# Fitting a nanobody to a bacterial gamma-glutamylcyclotransferase family protein

A surface that mixes charged and nonpolar groups poses a double problem: a binder must cover the nonpolar parts without stripping water from charges it cannot pair. This site, on a bacterial gamma-glutamylcyclotransferase family protein, interleaves glutamates with leucines and tyrosines and has an arginine nearby. All structures and binding outcomes here are computed, not measured.

Target sequence: MALVFVYGTLLRGERNHALLGRASFGGEGRTLPAFELAHMGAYPALVAGGRVAVSGEVWDVDAATLASIDELEEVPTLYQRKRIPLEDGRVVETYLMPSESTTGARRIESGDWKRRAD

Starting nanobody: QVQLVESGGGLVRTGGSLRLSCAASGSASGISRTKWYRQAPGLQREWIATIYFNGKTEYASSVEGRFTGSRENEETVYLYLNNLEPEDTAVYYCEVRKPKTLPNYWGQGTQVTVSS

Computed backbone of the complex, before any changes:
């Protein structure tokens, strides 16, 4: 079992949420204000470095579900899975995109994918 | 929404070579990677290669060193099949995905037949 922080298309109400299957919801979460959230068009990318706290959800997933998420995220070529602390002190798995892959992409200053149109 | 067409299959003698292509059309921009699979009669579909948008490639051990993938552009990927053996006889399929998008898109396949 692993705690995964999701912040984009895997959130409840977003198009890939069903991939989490039987996972247990571990509540909402927020990163430390040490990131950027890039708008890649149909999906976001979490980028290390910066001053944004990113909002999302924590899900407790089994090994098979974690592997399915890694495949969706095209690990390691598109995203890299890394462990980060959240504001509340939980250490979670999440998916970061290298900064150079996000060149030219708009930043979502709210840190909240669901508010991307604001 | 994405339409895929494989081509380049055919009949070839043992030791021969073929170039397969996977051509995407429709809403084909933004494809992050193309996978190649093959299916011999009576067997399960087998993954053989992945070609990523950045040109990185991965291969199944059964074909590594003999097959080479390359990306020509956003819509077209090639798979070069070298030193073909009768065991390589199969229908070859490509499969693509846009980032963070399900389901995947598949082509109808191209037949490769390797005669002894």
């Amino acid at each position: 079992m692993a705690l995964v922080f999701v912040y984009g298309t895997l959130l409840r109400g977003e198009r890939n949420h069903a991939l989490l299957g039987r996972a247990s919801f571990g509540g909402e979460g927020r990163t430390l204000p040490a990131f950027e959230l890039a708008h890649m068009g149909a999906y976001p990318a979490l980028v290390a470095g910066g001053r944004v706290a990113v909002s999302g959800e924590v899900w407790d997933v089994d090994a098979a579900t974690l592997a399915s998420i890694d495949e969706l995220e095209e690990v390691p070529t598109l995203y890299q899975r890394k462990r980060i602390p959240l504001e509340d002190g939980r250490v979670v798995e999440t998916y970061l995109m290298p900064s150079e892959s996000t060149t030219g992409a708009r930043r979502i200053e709210s840190g909240d994918w669901k508010r991307r149109a604001d | 929404q994405v339409q895929l067409v494989e081509s380049g299959g055919g009949l070839v003698r043992t030791g021969g070579s073929l170039r397969l292509s996977c051509a995407a059309s429709g809403s084909a921009s933004g494809i992050s990677r193309t996978k190649w699979y093959r299916q011999a009669p009576g067997l399960q579909r087998e993954w053989i290669a992945t070609i990523y948008f950045n040109g990185k490639t991965e291969y199944a051990s059964s074909v590594e060193g003999r097959f080479t993938g390359s990306r020509e552009n956003e819509e077209t990927v090639y798979l070069y099949l070298n030193n073909l053996e009768p065991e390589d006889t199969a229908v070859y399929y490509c499969e693509v995905r846009k980032p963070k998008t399900l389901p995947n898109y598949w082509g109808q396949g191209t037949q490769v037949t390797v005669s002894s």

Residues are numbered sequentially along each chain, not by an antibody scheme. Initially, the binder's Lys35 and Arg97 form salt bridges with target Glu71, and its Lys100 pairs with target Glu73. Every change is made in the binder, and each mutant is built on the current lead, which is replaced only when outranked.

## 1. Arg97→Tyr and Pro99→Ser

In CDR3, Arg97 pairs with target Glu71, and Pro99 rests against target Tyr43 and Leu78. The mutant ranks worse than the starting design. No reliable binding mode emerges, and the cause could be lost charge, lost nonpolar contact or both.

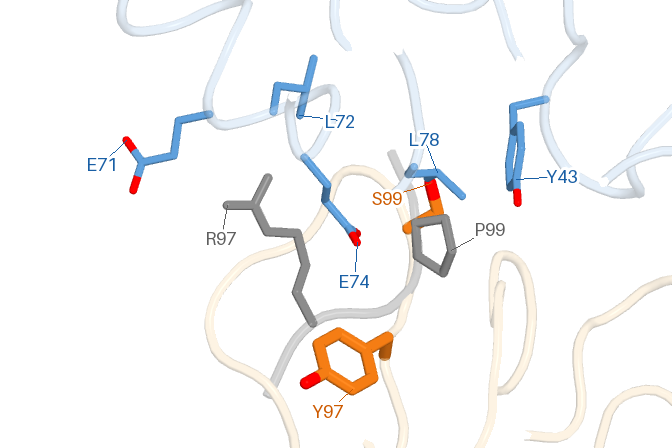
Arg97→Tyr and Pro99→Ser near target Tyr43, Glu71 and Leu78, with old side chains gray, new ones orange and target residues blue. Dashes in these pictures mark polar contacts in a single prediction; the description keeps to bonds found in a majority of the models.

## 2. Leu102→Gln

Leu102, also in CDR3, lies against target Leu72. With glutamine here, computed binding goes down. The mutant's placement is uncertain, but a polar amide is probably a poor substitute in a leucine-to-leucine contact.

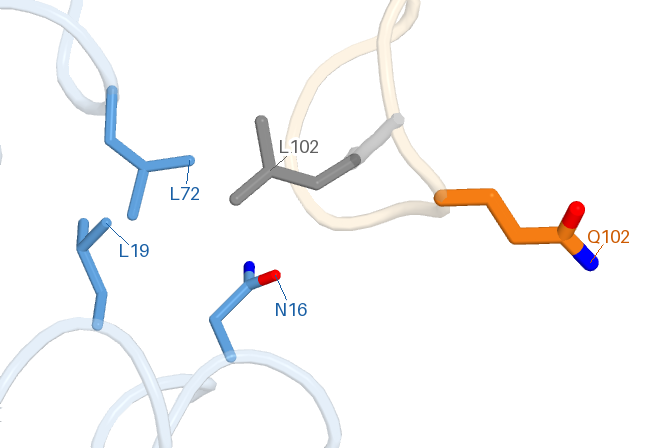
Leu102→Gln, superimposed on the earlier pose, near target Asn16, Leu19 and Leu72.

## 3. Pro99→Gly

Glycine removes the ring that meets target Tyr43 and Leu78. By the model, this mutant is less likely to bind. Its contacts cannot be assigned, though it plausibly loses nonpolar surface while making the loop more flexible.

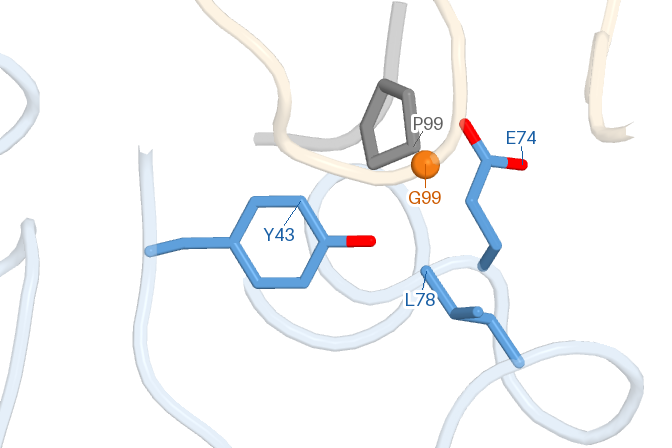
Pro99→Gly beside target Tyr43, Glu74 and Leu78.

## 4. Ala28→Ser

Ala28, in CDR1, has no consistent contact with the target. Adding a hydroxyl makes the design rank far better, and it becomes the current lead.

Ser28 only grazes target Met40. Elsewhere, binder Arg97 gains contact with target Glu74, while binder Lys35 loses its salt bridge to target Glu71. The serine's own contact hardly explains so large a gain, which may reflect a shift in the loop or the binder's seating.

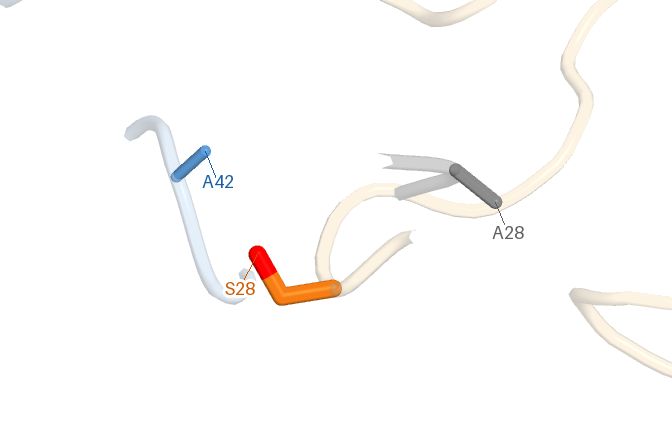
Ala28→Ser near target Ala42, with the old binder superimposed on the new pose.

## 5. Phe53→Leu and Leu102→Phe

Phe53, in CDR2, contacts target Leu78, while Leu102 contacts target Leu72. Exchanging their side chains sends computed binding sharply down and leaves no dependable pose. Both remain nonpolar, so shape seems to matter at one position or both.

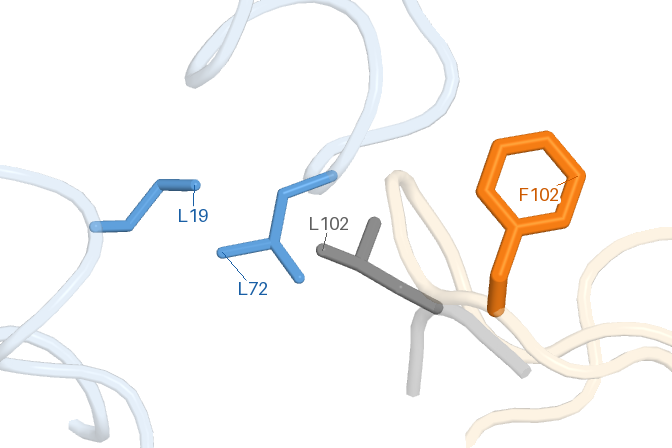
Leu102→Phe, superimposed on the earlier pose, near target Leu19 and Leu72.

## 6. Ser29→Thr and Pro99→Val

Ser29, in CDR1, brushes target Met40, Ala42 and Tyr43, and Pro99 sits against target Tyr43 and Leu78. The mutant ranks better, and both changes are kept.

Thr29 now presses against target Tyr43, and Val99 retains proline's partners. Binder Leu102 also reaches target Glu71, while binder Asn54 loosens from target Thr77. Small branched side chains may fit well around the tyrosine ring, but neither change can be credited alone.

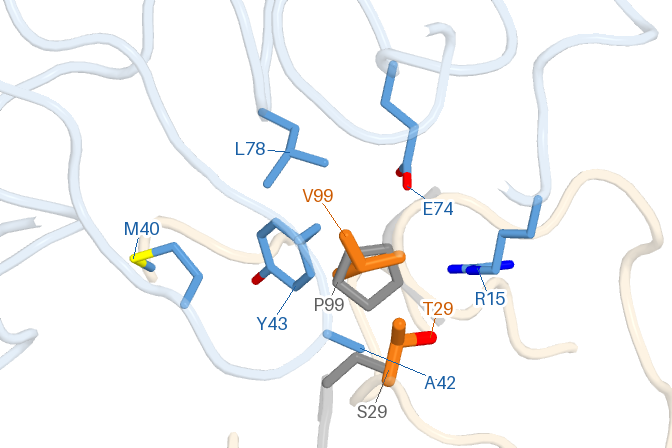
Ser29→Thr and Pro99→Val among target Met40, Ala42, Tyr43 and Leu78.

## 7. Val99→Pro and Leu102→Gly

Val99, against target Tyr43 and Leu78, reverts to proline, and Leu102 loses the side chain touching target Glu71 and Leu72. The result ranks far worse and cannot be placed reliably. Since earlier leads accommodate proline, the missing leucine is the likelier cause.

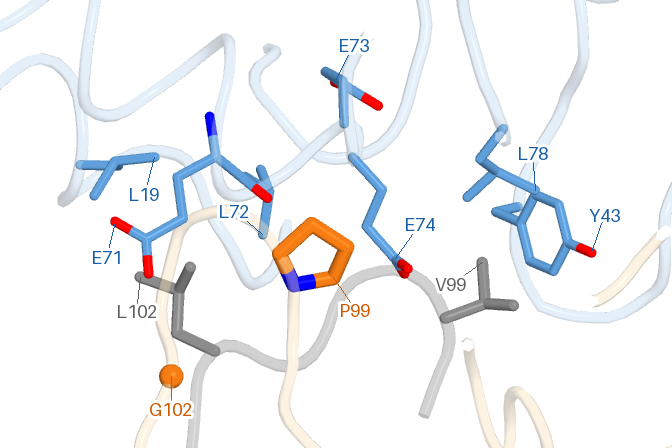
Val99→Pro and Leu102→Gly, superimposed on the earlier pose, near target Tyr43, Glu71, Leu72 and Leu78.

## 8. Tyr52→Phe and Phe53→Gly

In CDR2, Tyr52 covers target Thr77, and Phe53 now contacts target Leu78 and Ser101. Computed binding falls steeply in this mutant.

Phe52 still covers target Thr77, joined by binder Asn54, but Gly53 makes no lasting contact. Losing the ring at position 53 probably costs most, although the missing hydroxyl may contribute.

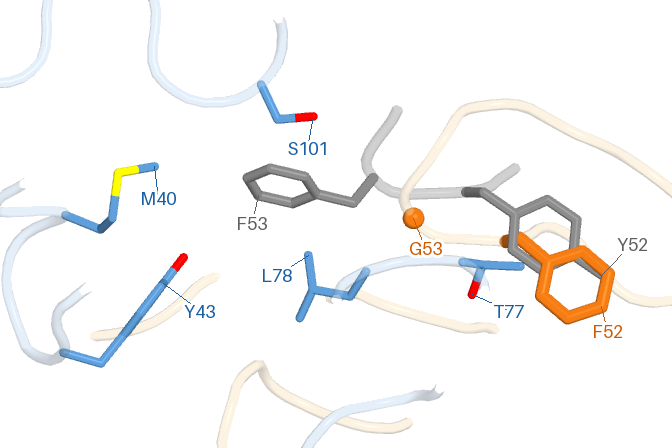
Tyr52→Phe and Phe53→Gly facing target Thr77, Leu78 and Ser101.

## 9. Ser32→Gly

Ser32, in CDR1, hydrogen-bonds to target Glu74. The model finds the glycine mutant less likely to bind. Gly32 scarcely reaches the glutamate, suggesting that the serine is valuable as a partner for that carboxylate.

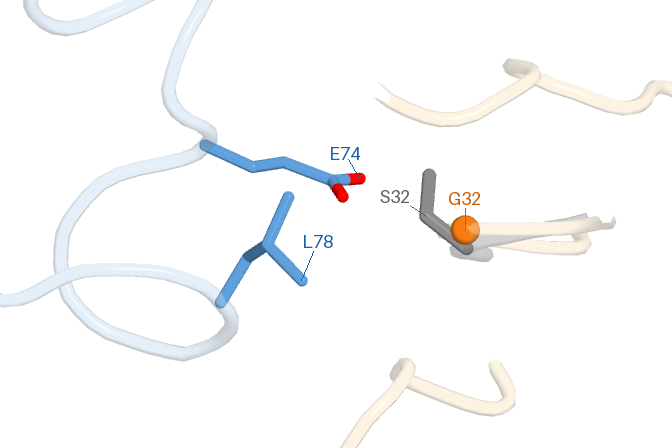
Ser32→Gly beside target Glu74 and Leu78.

## 10. Thr29→Phe and Leu102→Ser

Thr29 touches target Tyr43, and Leu102 touches target Glu71 and Leu72. Enlarging the first and shrinking the second gives a far worse rank, with no well-defined complex. Phenylalanine may crowd the tyrosine, serine may leave the target leucine uncovered, or both.

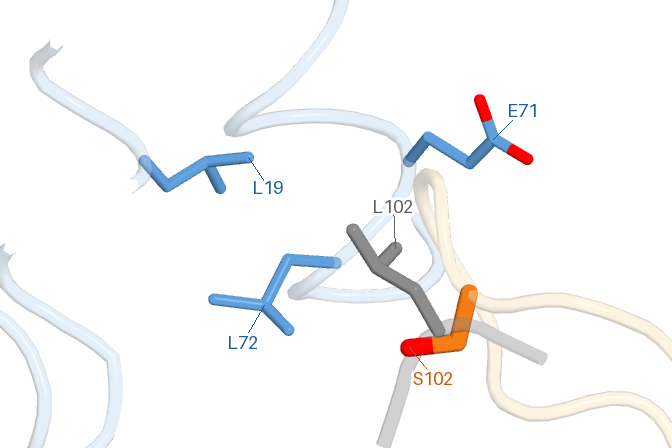
Leu102→Ser, superimposed on the earlier pose, near target Leu19, Glu71 and Leu72.

## 11. Asn54→Ser and Thr101→Glu

Asn54, in CDR2, skims target Thr77 and Ser101, while the binder's Thr101, in CDR3, skims target Arg15 and Leu72. Computed binding goes up, and both changes enter the current lead.

Ser54 has no persistent contact, and Glu101 keeps only threonine's faint ones. Attraction between the new glutamate and target Arg15 is conceivable, but no salt bridge appears, and the contacts leave the gain unexplained.

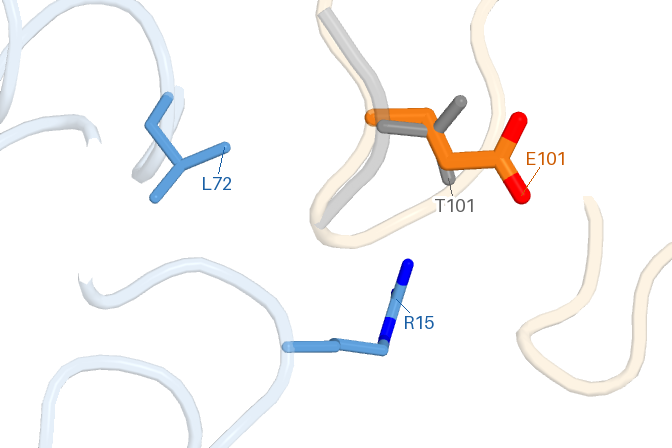
Thr101→Glu near target Arg15 and Leu72.

## 12. Ile31→Val and Asn104→Arg

Neither Ile31 in CDR1 nor Asn104 in CDR3 consistently touches the target. The mutant ranks far worse. The new residues make no steady contact either, so direct interactions offer no explanation.

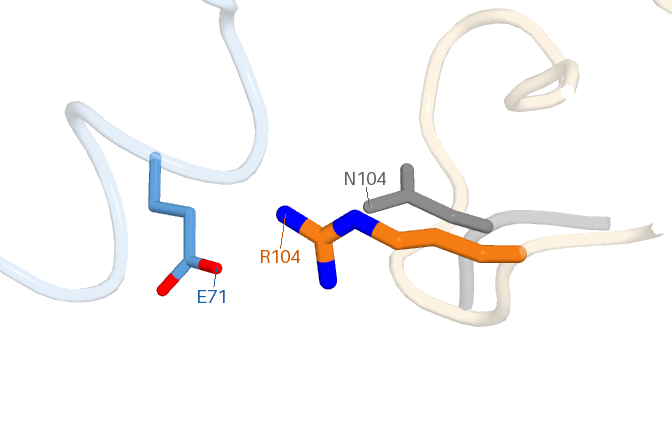
Asn104→Arg with target Glu71.

## 13. Asn104→Arg

Asn104, which has no regular target partner, now changes alone. By the model, binding is far less likely, so this change suffices for a large loss.

Arg104 stays off the target, yet binder Thr29 loses its packing against target Tyr43, as does binder Phe53 against target Ser101. The long, charged side chain may act indirectly, altering CDR3 or the binder's approach.

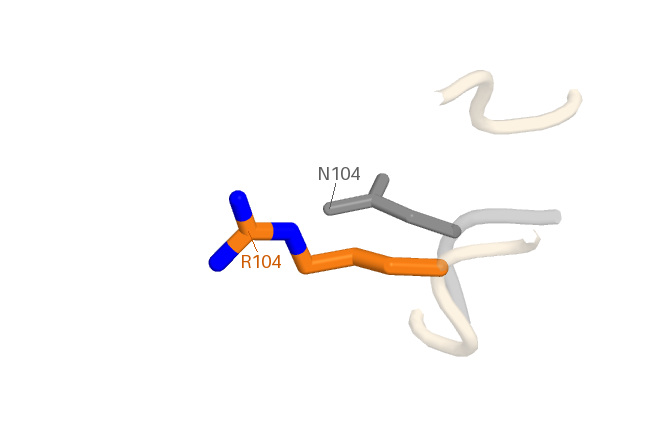
Asn104→Arg, with no target residue close enough to be drawn.

## 14. Lys100→Gly and Glu101→Val

Lys100 lies along target Tyr43, Glu73 and Tyr79, forms a salt bridge with that glutamate, and makes a backbone hydrogen bond to target Asn16. Glu101 grazes target Arg15 and Leu72. The mutant ranks worse.

Gly100 keeps only the backbone bond, and Val101 just brushes target Leu72. The loss probably reflects lysine's dual role, with a hydrocarbon stem for the rings and a charged tip for the acid, though valine may share the cost.

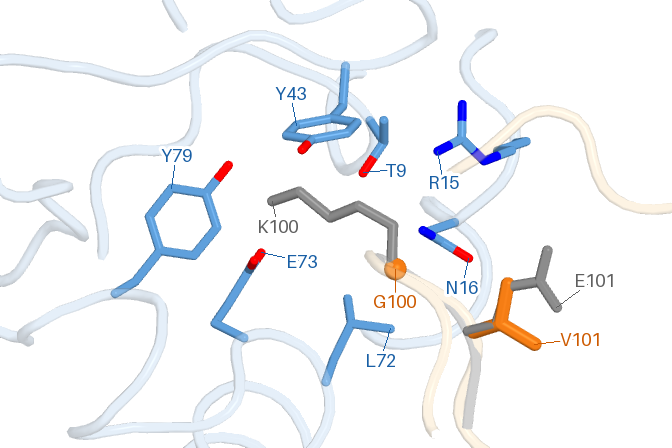
Lys100→Gly and Glu101→Val among target Arg15, Asn16, Tyr43, Leu72, Glu73 and Tyr79.

## 15. Thr29→Asp and Glu101→Gln

Thr29 rests on target Tyr43, and Glu101 lightly touches target Arg15 and Leu72. Computed binding drops a long way.

Asp29 trades the tyrosine contact for a salt bridge with target Arg15, while Gln101 keeps the light contacts. The new ion pair apparently cannot offset the lost packing, the lost charge at position 101, or both.

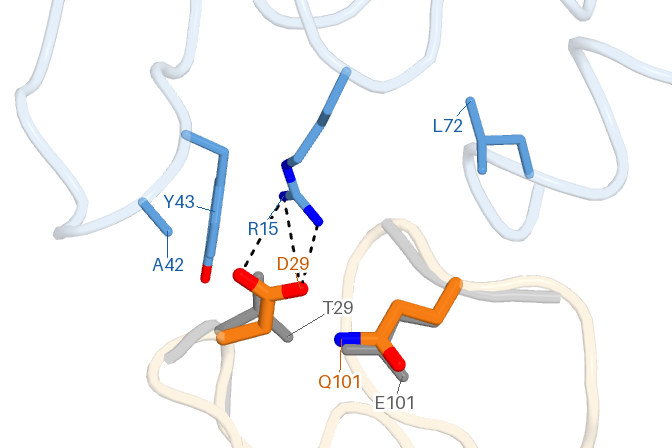
Thr29→Asp and Glu101→Gln near target Arg15, Tyr43 and Leu72.

## 16. Ser32→Arg and Phe53→Lys

Ser32 hydrogen-bonds to target Glu74, and Phe53 lies against target Leu78 and Ser101. With both positions positively charged, the design ranks far worse.

Arg32 forms a salt bridge with target Glu74 and contacts target Leu78, but Lys53 finds no stable partner. Binder Arg33 and Lys35 gain salt bridges to target Glu71, and binder Leu102 reaches target Leu19. Meanwhile, binder Thr29, Arg97 and Val99 lose their packing against target Tyr43, Glu74 and Leu78, respectively. Extra ion pairs, which must shed water to form, seem a poor exchange for that close fit.

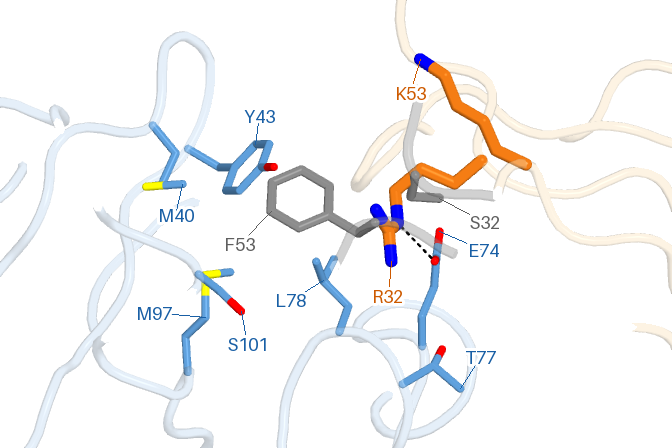
Ser32→Arg and Phe53→Lys facing target Tyr43, Glu74, Leu78 and Ser101.

## 17. Thr29→Asp

Thr29, against target Tyr43, changes while Glu101 stays. Computed binding goes down. Asp29 again pairs with target Arg15, suggesting that this bridge is worth less than the tyrosine contact. The loss is smaller than in mutant 15, which hints that binder Glu101 contributes.

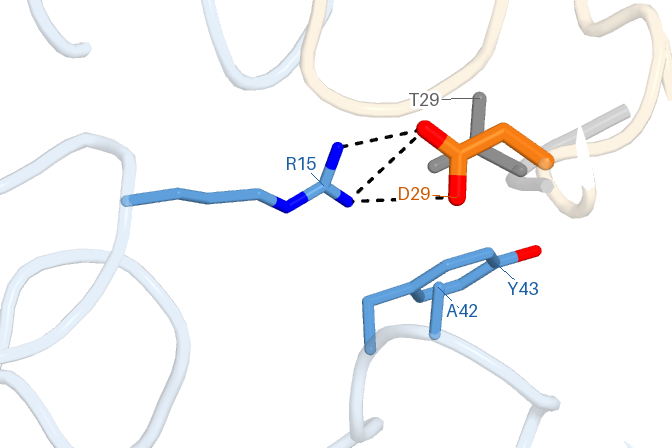
Thr29→Asp beside target Arg15, Ala42 and Tyr43.

## 18. Phe53→Leu and Lys100→His

Phe53 meets target Leu78 and Ser101, while Lys100 engages target Asn16, Tyr43, Glu73 and Tyr79. The model rates this mutant far less likely to bind and settles on no clear pose. Leucine lacks the broad ring, and histidine is shorter than lysine and mostly neutral, so either could be responsible.

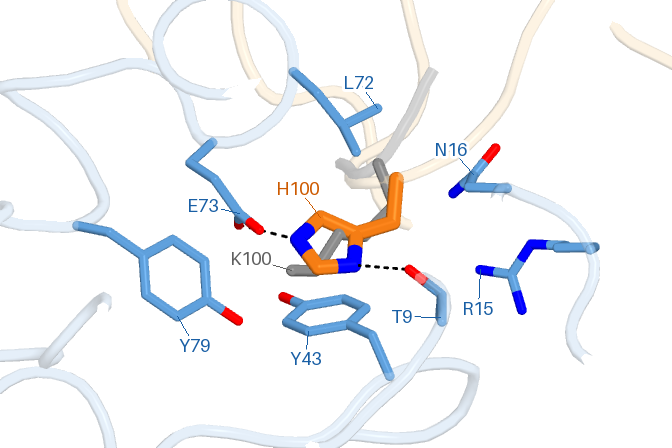
Lys100→His among target Asn16, Tyr43, Glu73 and Tyr79.

## 19. Tyr52→Trp and Phe53→Ser

Tyr52 sits on target Thr77, and Phe53 on target Leu78 and Ser101. The mutant ranks far worse, and its contacts are unresolved. Tryptophan may be too bulky, but the result also matches every other mutant lacking Phe53.

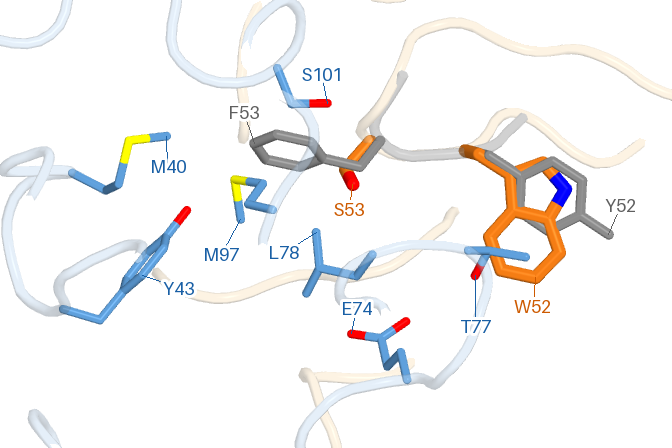
Tyr52→Trp and Phe53→Ser, superimposed on the earlier pose, near target Thr77, Leu78 and Ser101.

## The final design

Mutant 11 is the overall best. It carries Ala28→Ser, Ser29→Thr, Asn54→Ser, Pro99→Val and Thr101→Glu, ranks far better than the start, and has a confidently predicted interface.

Final sequence: QVQLVESGGGLVRTGGSLRLSCAASGSSTGISRTKWYRQAPGLQREWIATIYFSGKTEYASSVEGRFTGSRENEETVYLYLNNLEPEDTAVYYCEVRKVKELPNYWGQGTQVTVSS

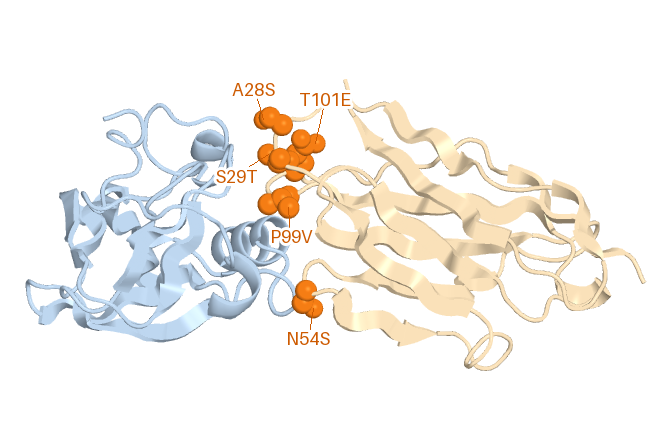
The final complex, with the target pale blue, the binder pale orange and side chains that differ from the start as orange spheres.

## What this target wants from a binder

The predictions favor closely fitted packing, with Thr29 and a compact nonpolar residue at position 99 against target Tyr43, and Leu102 against target Leu72. They also favor rings at binder positions 52 and 53 over target Thr77 and Leu78, although neither is tested alone. Around these contacts, binder Arg97 and Lys100 supply positive charge for target Glu71 and Glu73, and binder Ser32 offers a hydrogen bond to target Glu74.

At the binder's margins, the predictions favor Ser28 and the pair Ser54 and Glu101, for reasons the contacts do not establish. They disfavor arginine at position 104, glycine in place of a contacting side chain, and new salt bridges gained at the expense of packing.